The target is a DUF4145 domain-containing protein from Pseudomonadota: MGTTQGTTGTLSSVEPWKPKAVSIPTLVANISPSFSAISQQVEAAKSAGLDQLVGIGLRKALEFLVKDFAISGNREAADDIRSQTLSACINNYVLDENVKQCAARAAWLGNDETHYLRKWDTKDVEDLKVLVQLTTNWIDNVLLTRKYLAEMPKS

The starting design is a 92-residue minibinder: YYNIYIEALQLAILALEALQAYDRGDDAAFQRKYEAVARRAEEIERSRGGREPYSRAIFEKLIRIFAKFGFPDDEEELEEVIEELREEIRAQ

Structure prediction before any mutation:
Amino acid sequence: MGTTQGTTGTLSSVEPWKPKAVSIPTLVANISPSFSAISQQVEAAKSAGLDQLVGIGLRKALEFLVKDFAISGNREAADDIRSQTLSACINNYVLDENVKQCAARAAWLGNDETHYLRKWDTKDVEDLKVLVQLTTNWIDNVLLTRKYLAEMPKS
Amino acid sequence: YYNIYIEALQLAILALEALQAYDRGDDAAFQRKYEAVARRAEEIERSRGGREPYSRAIFEKLIRIFAKFGFPDDEEELEEVIEELREEIRAQ
């Protein structure tokens, strides 16, 4: 890859082959290293054609994201948050009603007694990715707002 | 030496072990096994010169593997299939 100065990009020079990049907002990655790690790993599983693992990987990614977000704003309750179900954490800590509904639908997609192979068709995986991304975007906005307000002069 | 069938068997085993950890609710084991799947998949692609086409070749081998050995429907079958895949690797 390397830095190239004065080189115009050409579409024909991709060597060696690179896996797809996953862009996680810095503030989100800081509060949830587990979410950042598993999001990268999901892309590797998708590239290898392991679709069953893509679905369960995204489900766990959502769980790490929501719980670590809840802990980031409620440090004193960290042990309680870790012991809650994902559904309970969504209800208690994802406060925007539209995003709460998105996260709840994502959690529902992964909450089934049946074997994941038959539940994770292409549409379900794509929907889950969108729902996780919407939740990530909202959390990033909350974190940015917290940071900006904390850094504002009060006097 | 590269053997794509052995590589596909290895990925199948890792994938089933990750599924096993998921079914058991063991988050630490799941994270370790899921990372192992991702790492192995990346190693396989790098060993083939980083060319994209191994997604298709691996996928076709995985289909044949699970058609031959069965895809497990519960934890008991999952352990049985994992062991059968390990034995298949030893037979190569």

The binder begins against a helical face of the target, where hydrophobic L50, L53, I56 and F64 lie beside polar Q41 and charged K60 and E63. Its second helix makes most of the contacts, and it also reaches the target's W17. All structures and outcomes here are predicted, and no binding was measured. Each trial makes substitutions in the working design, the best binder up to that point.

## Trial 1: position 31

Q31→L performs on a par with the starting design in silico. This second-helix glutamine hydrogen-bonds to the target's S34 and rests against F64. Leucine keeps only the F64 contact, which the binder's D27 now shares. The hydrogen bond may be dispensable, or nonpolar contact may make up for it. Q31 stays.

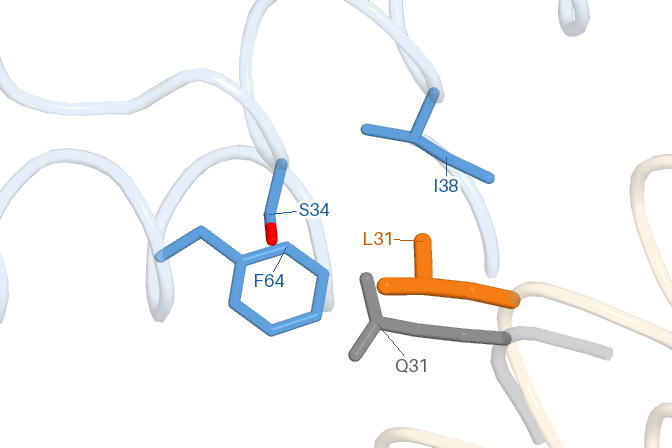
Q31→L near target S34, I38 and F64, with the old side chain in gray, the new one in orange and target residues in blue. These views use one predicted model apiece and draw its polar contacts as dashes; the text counts only contacts that most of the models share.

## Trial 2: position 72

P72→M underperforms badly in silico. The loop proline has no consistent contact with the target, yet the methionine variant cannot be placed with confidence. The contacts do not explain this, and P72 remains.

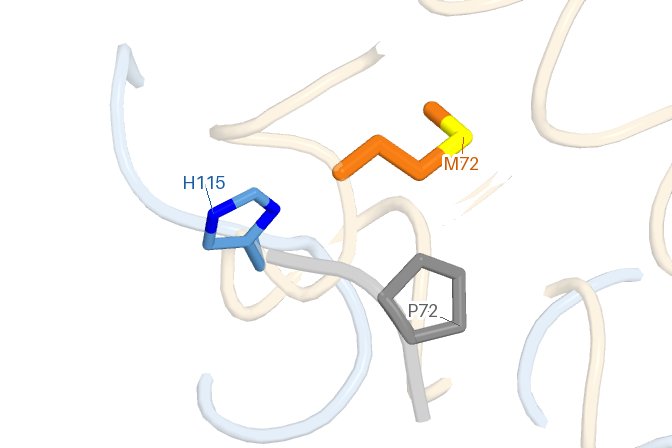
P72→M laid onto the earlier pose, near target H115.

## Trial 3: position 30

With F30→H, the design underperforms by a wide margin in silico. In the second helix, F30 lies against the target's I56 and K60, whose long side chain offers a hydrocarbon surface. The variant has no reliable pose, perhaps because histidine's smaller, more polar ring suits this patch poorly. Phenylalanine is retained.

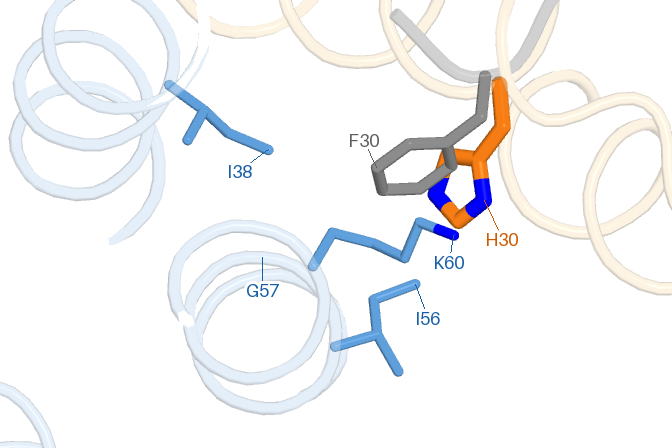
F30→H laid onto the earlier pose, among target I38, I56, G57 and K60.

## Trial 4: positions 22, 30, 38 and 71

Y22→Q/F30→Y/A38→V/F71→Y strongly underperforms in silico. The binder's Y22 and F30 both cover target I56 and K60, A38 meets target Q41, and F71 makes no lasting contact. Removing one ring, adding a hydroxyl to its neighbor or enlarging the alanine could each disturb the fit. The prediction settles on no clear arrangement, and the set is dropped with no single cause identified.

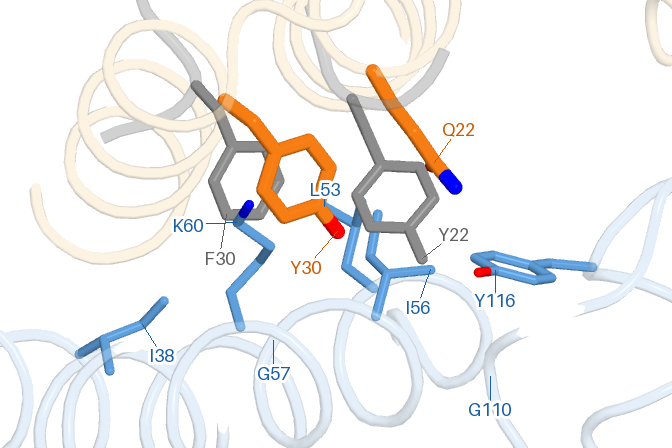
Y22→Q/F30→Y laid onto the earlier pose, near target I38, I56 and K60.

## Trial 5: positions 15, 34, 35 and 42

A15→G/Y34→E/E35→Y/E42→Y underperforms the working design in silico. The binder's Y34 nestles among target I38, Q41, V42, L53 and G57 and hydrogen-bonds to the L53 backbone. Its neighbor E35 leans on target Q41, while A15 and E42 only graze the target. A charge in Y34's largely nonpolar pocket is a plausible reason the pose becomes uncertain, though it is not tested alone. None of these is kept.

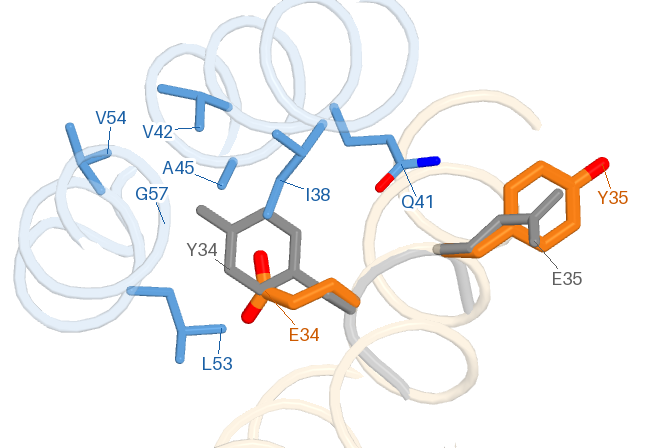
Y34→E/E35→Y laid onto the earlier pose, near target I38, Q41, V42 and L53.

## Trial 6: positions 15, 31, 35 and 45

The combination A15→Y/Q31→N/E35→R/E45→L underperforms severely in silico. A large ring replaces the first-helix alanine that skims target L50 and L53. The other changes shorten the side chain reaching target S34, reverse the charge beside Q41 and replace the glutamate against W17. Crowding at position 15 is one possibility, but there is no dependable pose to check, and the variant is discarded.

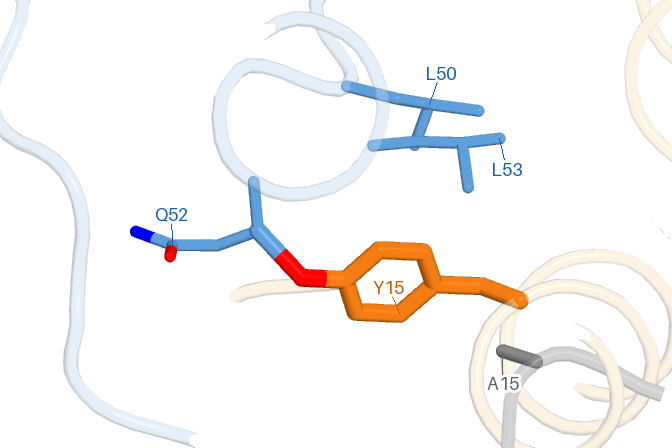
A15→Y beside target L50, Q52 and L53.

## Trial 7: position 51

R51→Q leaves performance essentially unchanged in silico. Both side chains only brush the target's W17 from a binder loop, so the positive charge seems to matter little. The working design keeps R51.

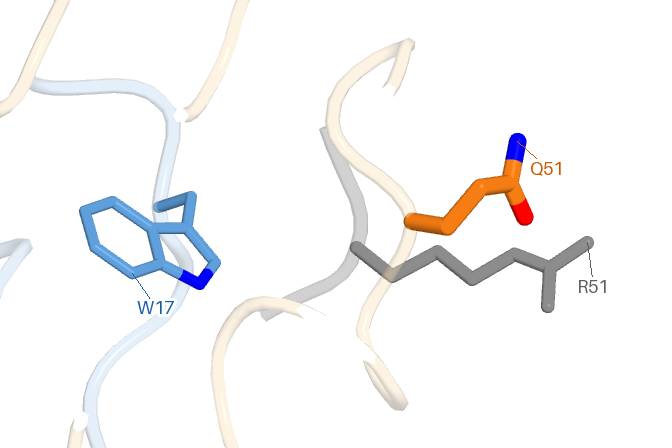
R51→Q beside target W17.

## Trial 8: position 37

V37→D underperforms sharply in silico. This second-helix valine sits against the target's L53, and with aspartate the binder's placement becomes doubtful. Burying a carboxylate against leucine would cost it water without supplying a polar partner, which likely explains the result. V37 stays.

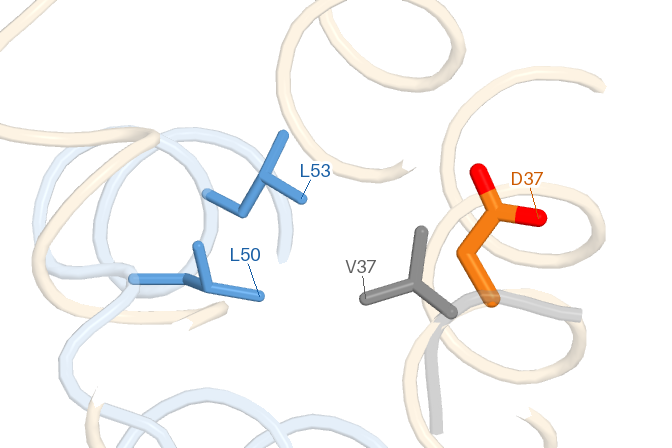
V37→D laid onto the earlier pose, near target L50 and L53.

## Trial 9: positions 15, 22, 27 and 52

In silico, A15→G/Y22→H/D27→S/E52→F underperforms heavily. Serine cannot reproduce D27's salt bridge to target K60, and histidine changes the ring over I56 and K60. Glycine may loosen the first helix, while phenylalanine replaces a loop glutamate touching target W17. No trustworthy complex emerges to separate these effects, and the set is rejected.

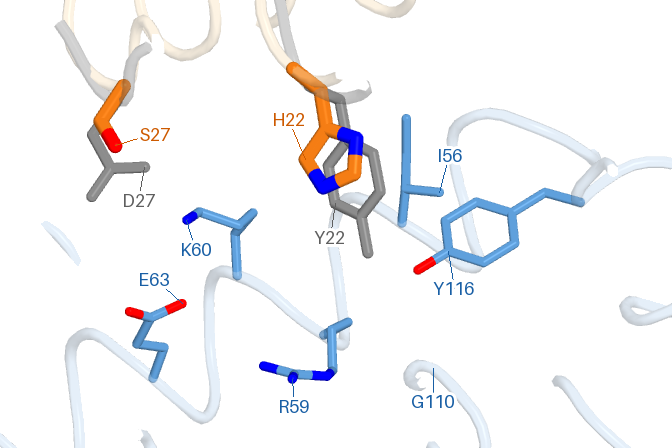
Y22→H/D27→S laid onto the earlier pose, near target I56, K60 and E63.

## Trial 10: positions 27, 38, 51 and 62

D27→E/A38→I/R51→I/L62→N also underperforms greatly in silico. The changes lengthen the acid paired with target K60, add bulk against Q41 and alter the loop near W17. In the binder's third helix, a polar amide replaces the leucine touching target L50. Losing that hydrophobic pairing may contribute, but the predicted pose is too uncertain to say. The working design is unchanged.

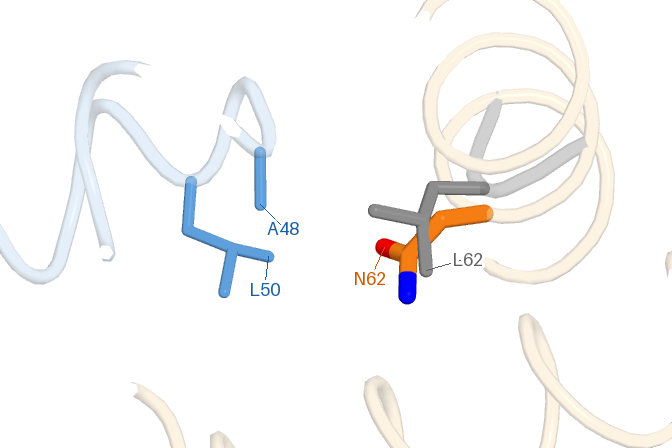
L62→N laid onto the earlier pose, near target A48 and L50.

## Trial 11: positions 19, 38, 45 and 58

L19→A/A38→R/E45→D/I58→N yields a design that underperforms markedly in silico. The binder's L19 contacts target I56, and I58 lightly meets target A48, so both changes strip away nonpolar surface. Arginine also needs far more room beside target Q41, and aspartate has less reach toward W17. Any of these might explain the lack of a clear pose, and none is adopted.

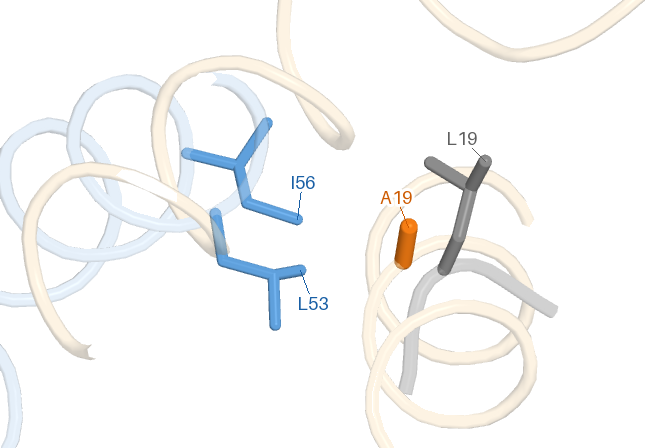
L19→A laid onto the earlier pose, near target L53 and I56.

## Trial 12: position 22

Y22→W underperforms by a large margin in silico. Tyrosine lies across target I56 and K60, whereas the tryptophan variant finds no convincing position. The larger ring may not fit at this spot on the first helix. Y22 remains.

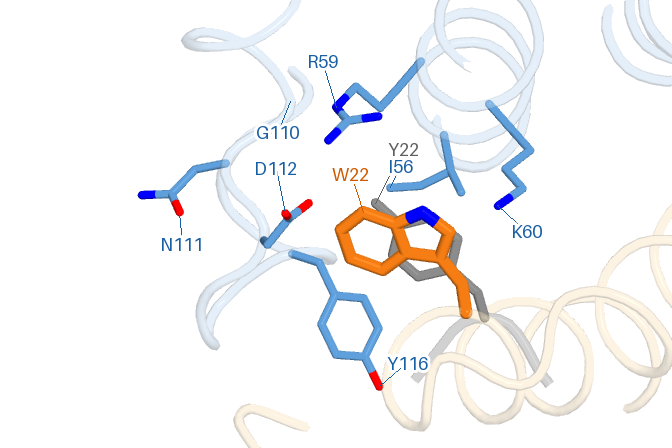
Y22→W near target I56, R59, K60 and Y116.

## Trial 13: positions 50, 70, 71 and 72

G50→A/G70→L/F71→P/P72→L outperforms the working design in silico. The binder shifts, and its loop at 70–72, previously without stable contacts, now meets the target. L70 lies against target Q52 and P71 grazes Y116, though L72 has no consistent partner. Position 50 loses its backbone hydrogen bond to target W17, and binder E45, F59 and L62 lose their contacts with target W17, G49 and L50, respectively.

The reshaped loop may outweigh those losses, but no one substitution can take the credit. Given trial 2, the effect of replacing P72 seems to depend on the new residue or its neighbors. All four are carried forward.

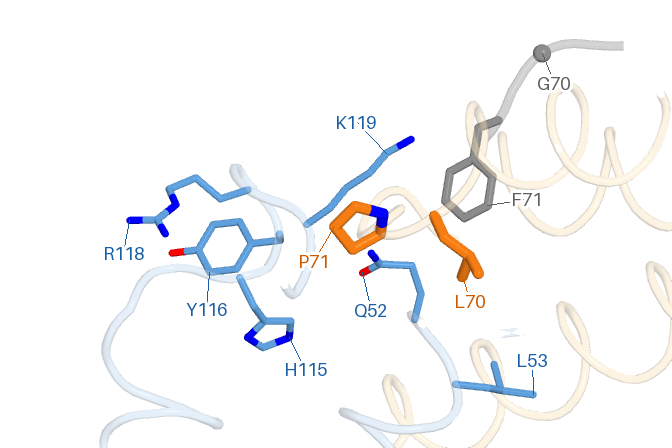
F71→P/G70→L with the old binder laid onto the new pose, near target Q52, Y116 and K119.

## Trial 14: position 67

Added to that design, A67→D outperforms it in silico. The third-helix alanine has no regular partner, while aspartate forms a salt bridge with target K119. The pose moves again: binder D23 hydrogen-bonds to and rests against target Y116, F59 meets target A48, and Y22 leaves target I56. The charge pair probably helps seat the binder against this target loop. D67 joins the working design.

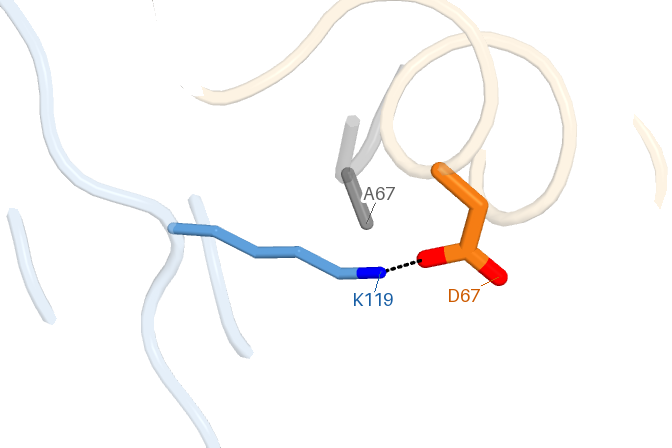
A67→D with the old binder laid onto the new pose, beside target K119.

## Trial 15: position 70

L70→P drastically underperforms in silico. By now L70 touches target Q52, L117 and K119, and proline keeps none of these contacts. As the binder shifts, P71 leaves target H115, I63 leaves target L50, and L72 loses a backbone hydrogen bond to target L117. New contacts from binder L19, F66 and L72 to target Y116 or L117 do not compensate. Proline likely both lacks leucine's reach and distorts the loop, so L70 stays.

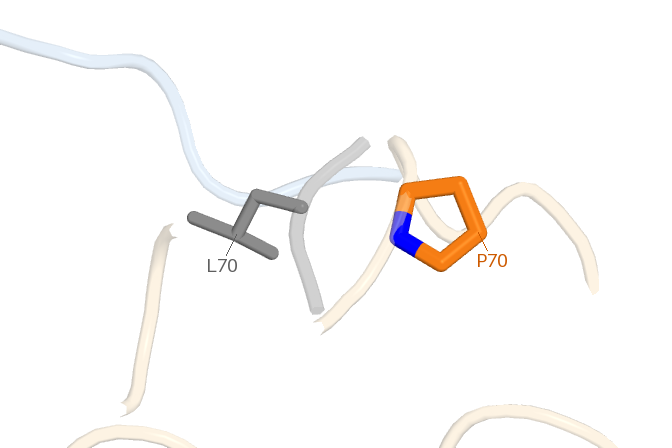
L70→P with the old binder laid onto the new pose, with no target residue close enough to draw.

## Trial 16: positions 22, 37, 39 and 69

Y22→D/V37→A/R39→E/F69→Y outperforms the working design in silico. D22 preserves the contact with target K60 and adds a salt bridge, despite the nearby negative charge of target E63. A37 still touches target L53, staying nonpolar where trial 8 introduced a charge. Positions 39 and 69 have no stable contacts before or after.

Elsewhere, binder Y34 gains target I56 and E45 gains target S47, while A15 and I63 part from target L53 and L50. The salt bridge is a plausible contributor, though its effect is not isolated. All four substitutions are kept.

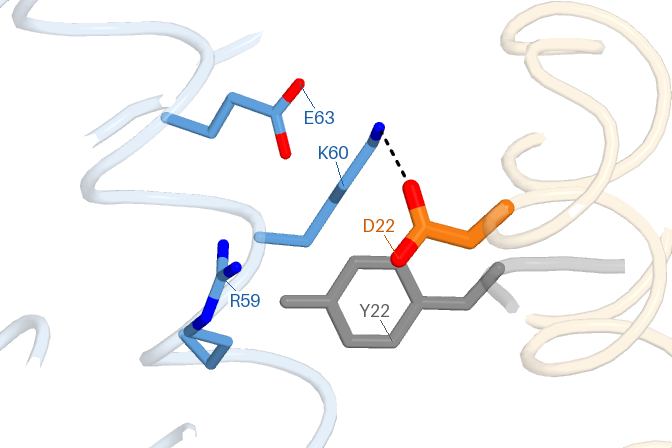
Y22→D beside target R59, K60 and E63.

## What the target wants

The design from trial 16 is the best overall. It far outperforms the starting design in silico and has a confidently predicted interface: YYNIYIEALQLAILALEALQADDRGDDAAFQRKYEAAAERAEEIERSRGAREPYSRAIFEKLIRIFDKYLPLDDEEELEEVIEELREEIRAQ

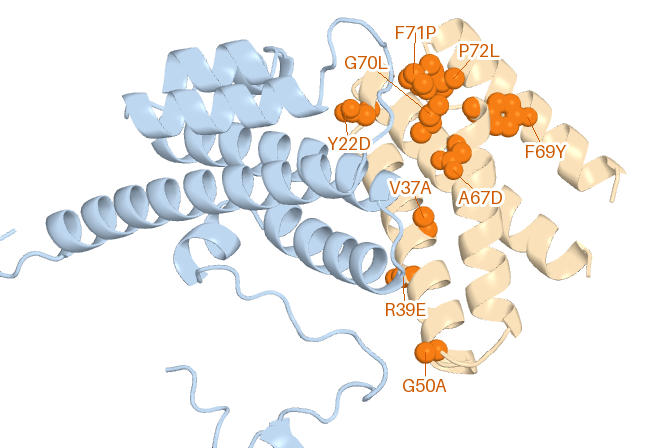
The final complex, with the target in pale blue, the binder in pale orange and side chains that differ from the start as orange spheres.

The predictions favor a nonpolar center, with binder F30 and Y34 over the target surface around I38, L53 and I56, and Y34 also hydrogen-bonding to the backbone. A small nonpolar residue suits position 37. Binder L19, F59 and L62 cover target I56, A48 and L50, although their individual importance is untested.

Around that center, the favored design sets acids against the target's lysines: D22 and D27 at K60, and D67 at K119. It also engages the target's H115–K119 loop through binder D23, the L70 side chain, P71 and the L72 backbone. Contact with target W17 appears dispensable.

The clearest choices to avoid, each tested alone in the design of its time, are histidine at 30, aspartate at 37, tryptophan at 22, proline at 70 and methionine at 72. Larger residues at 38 and a charge at 34 also fare poorly in the predictions, but are only seen alongside other substitutions.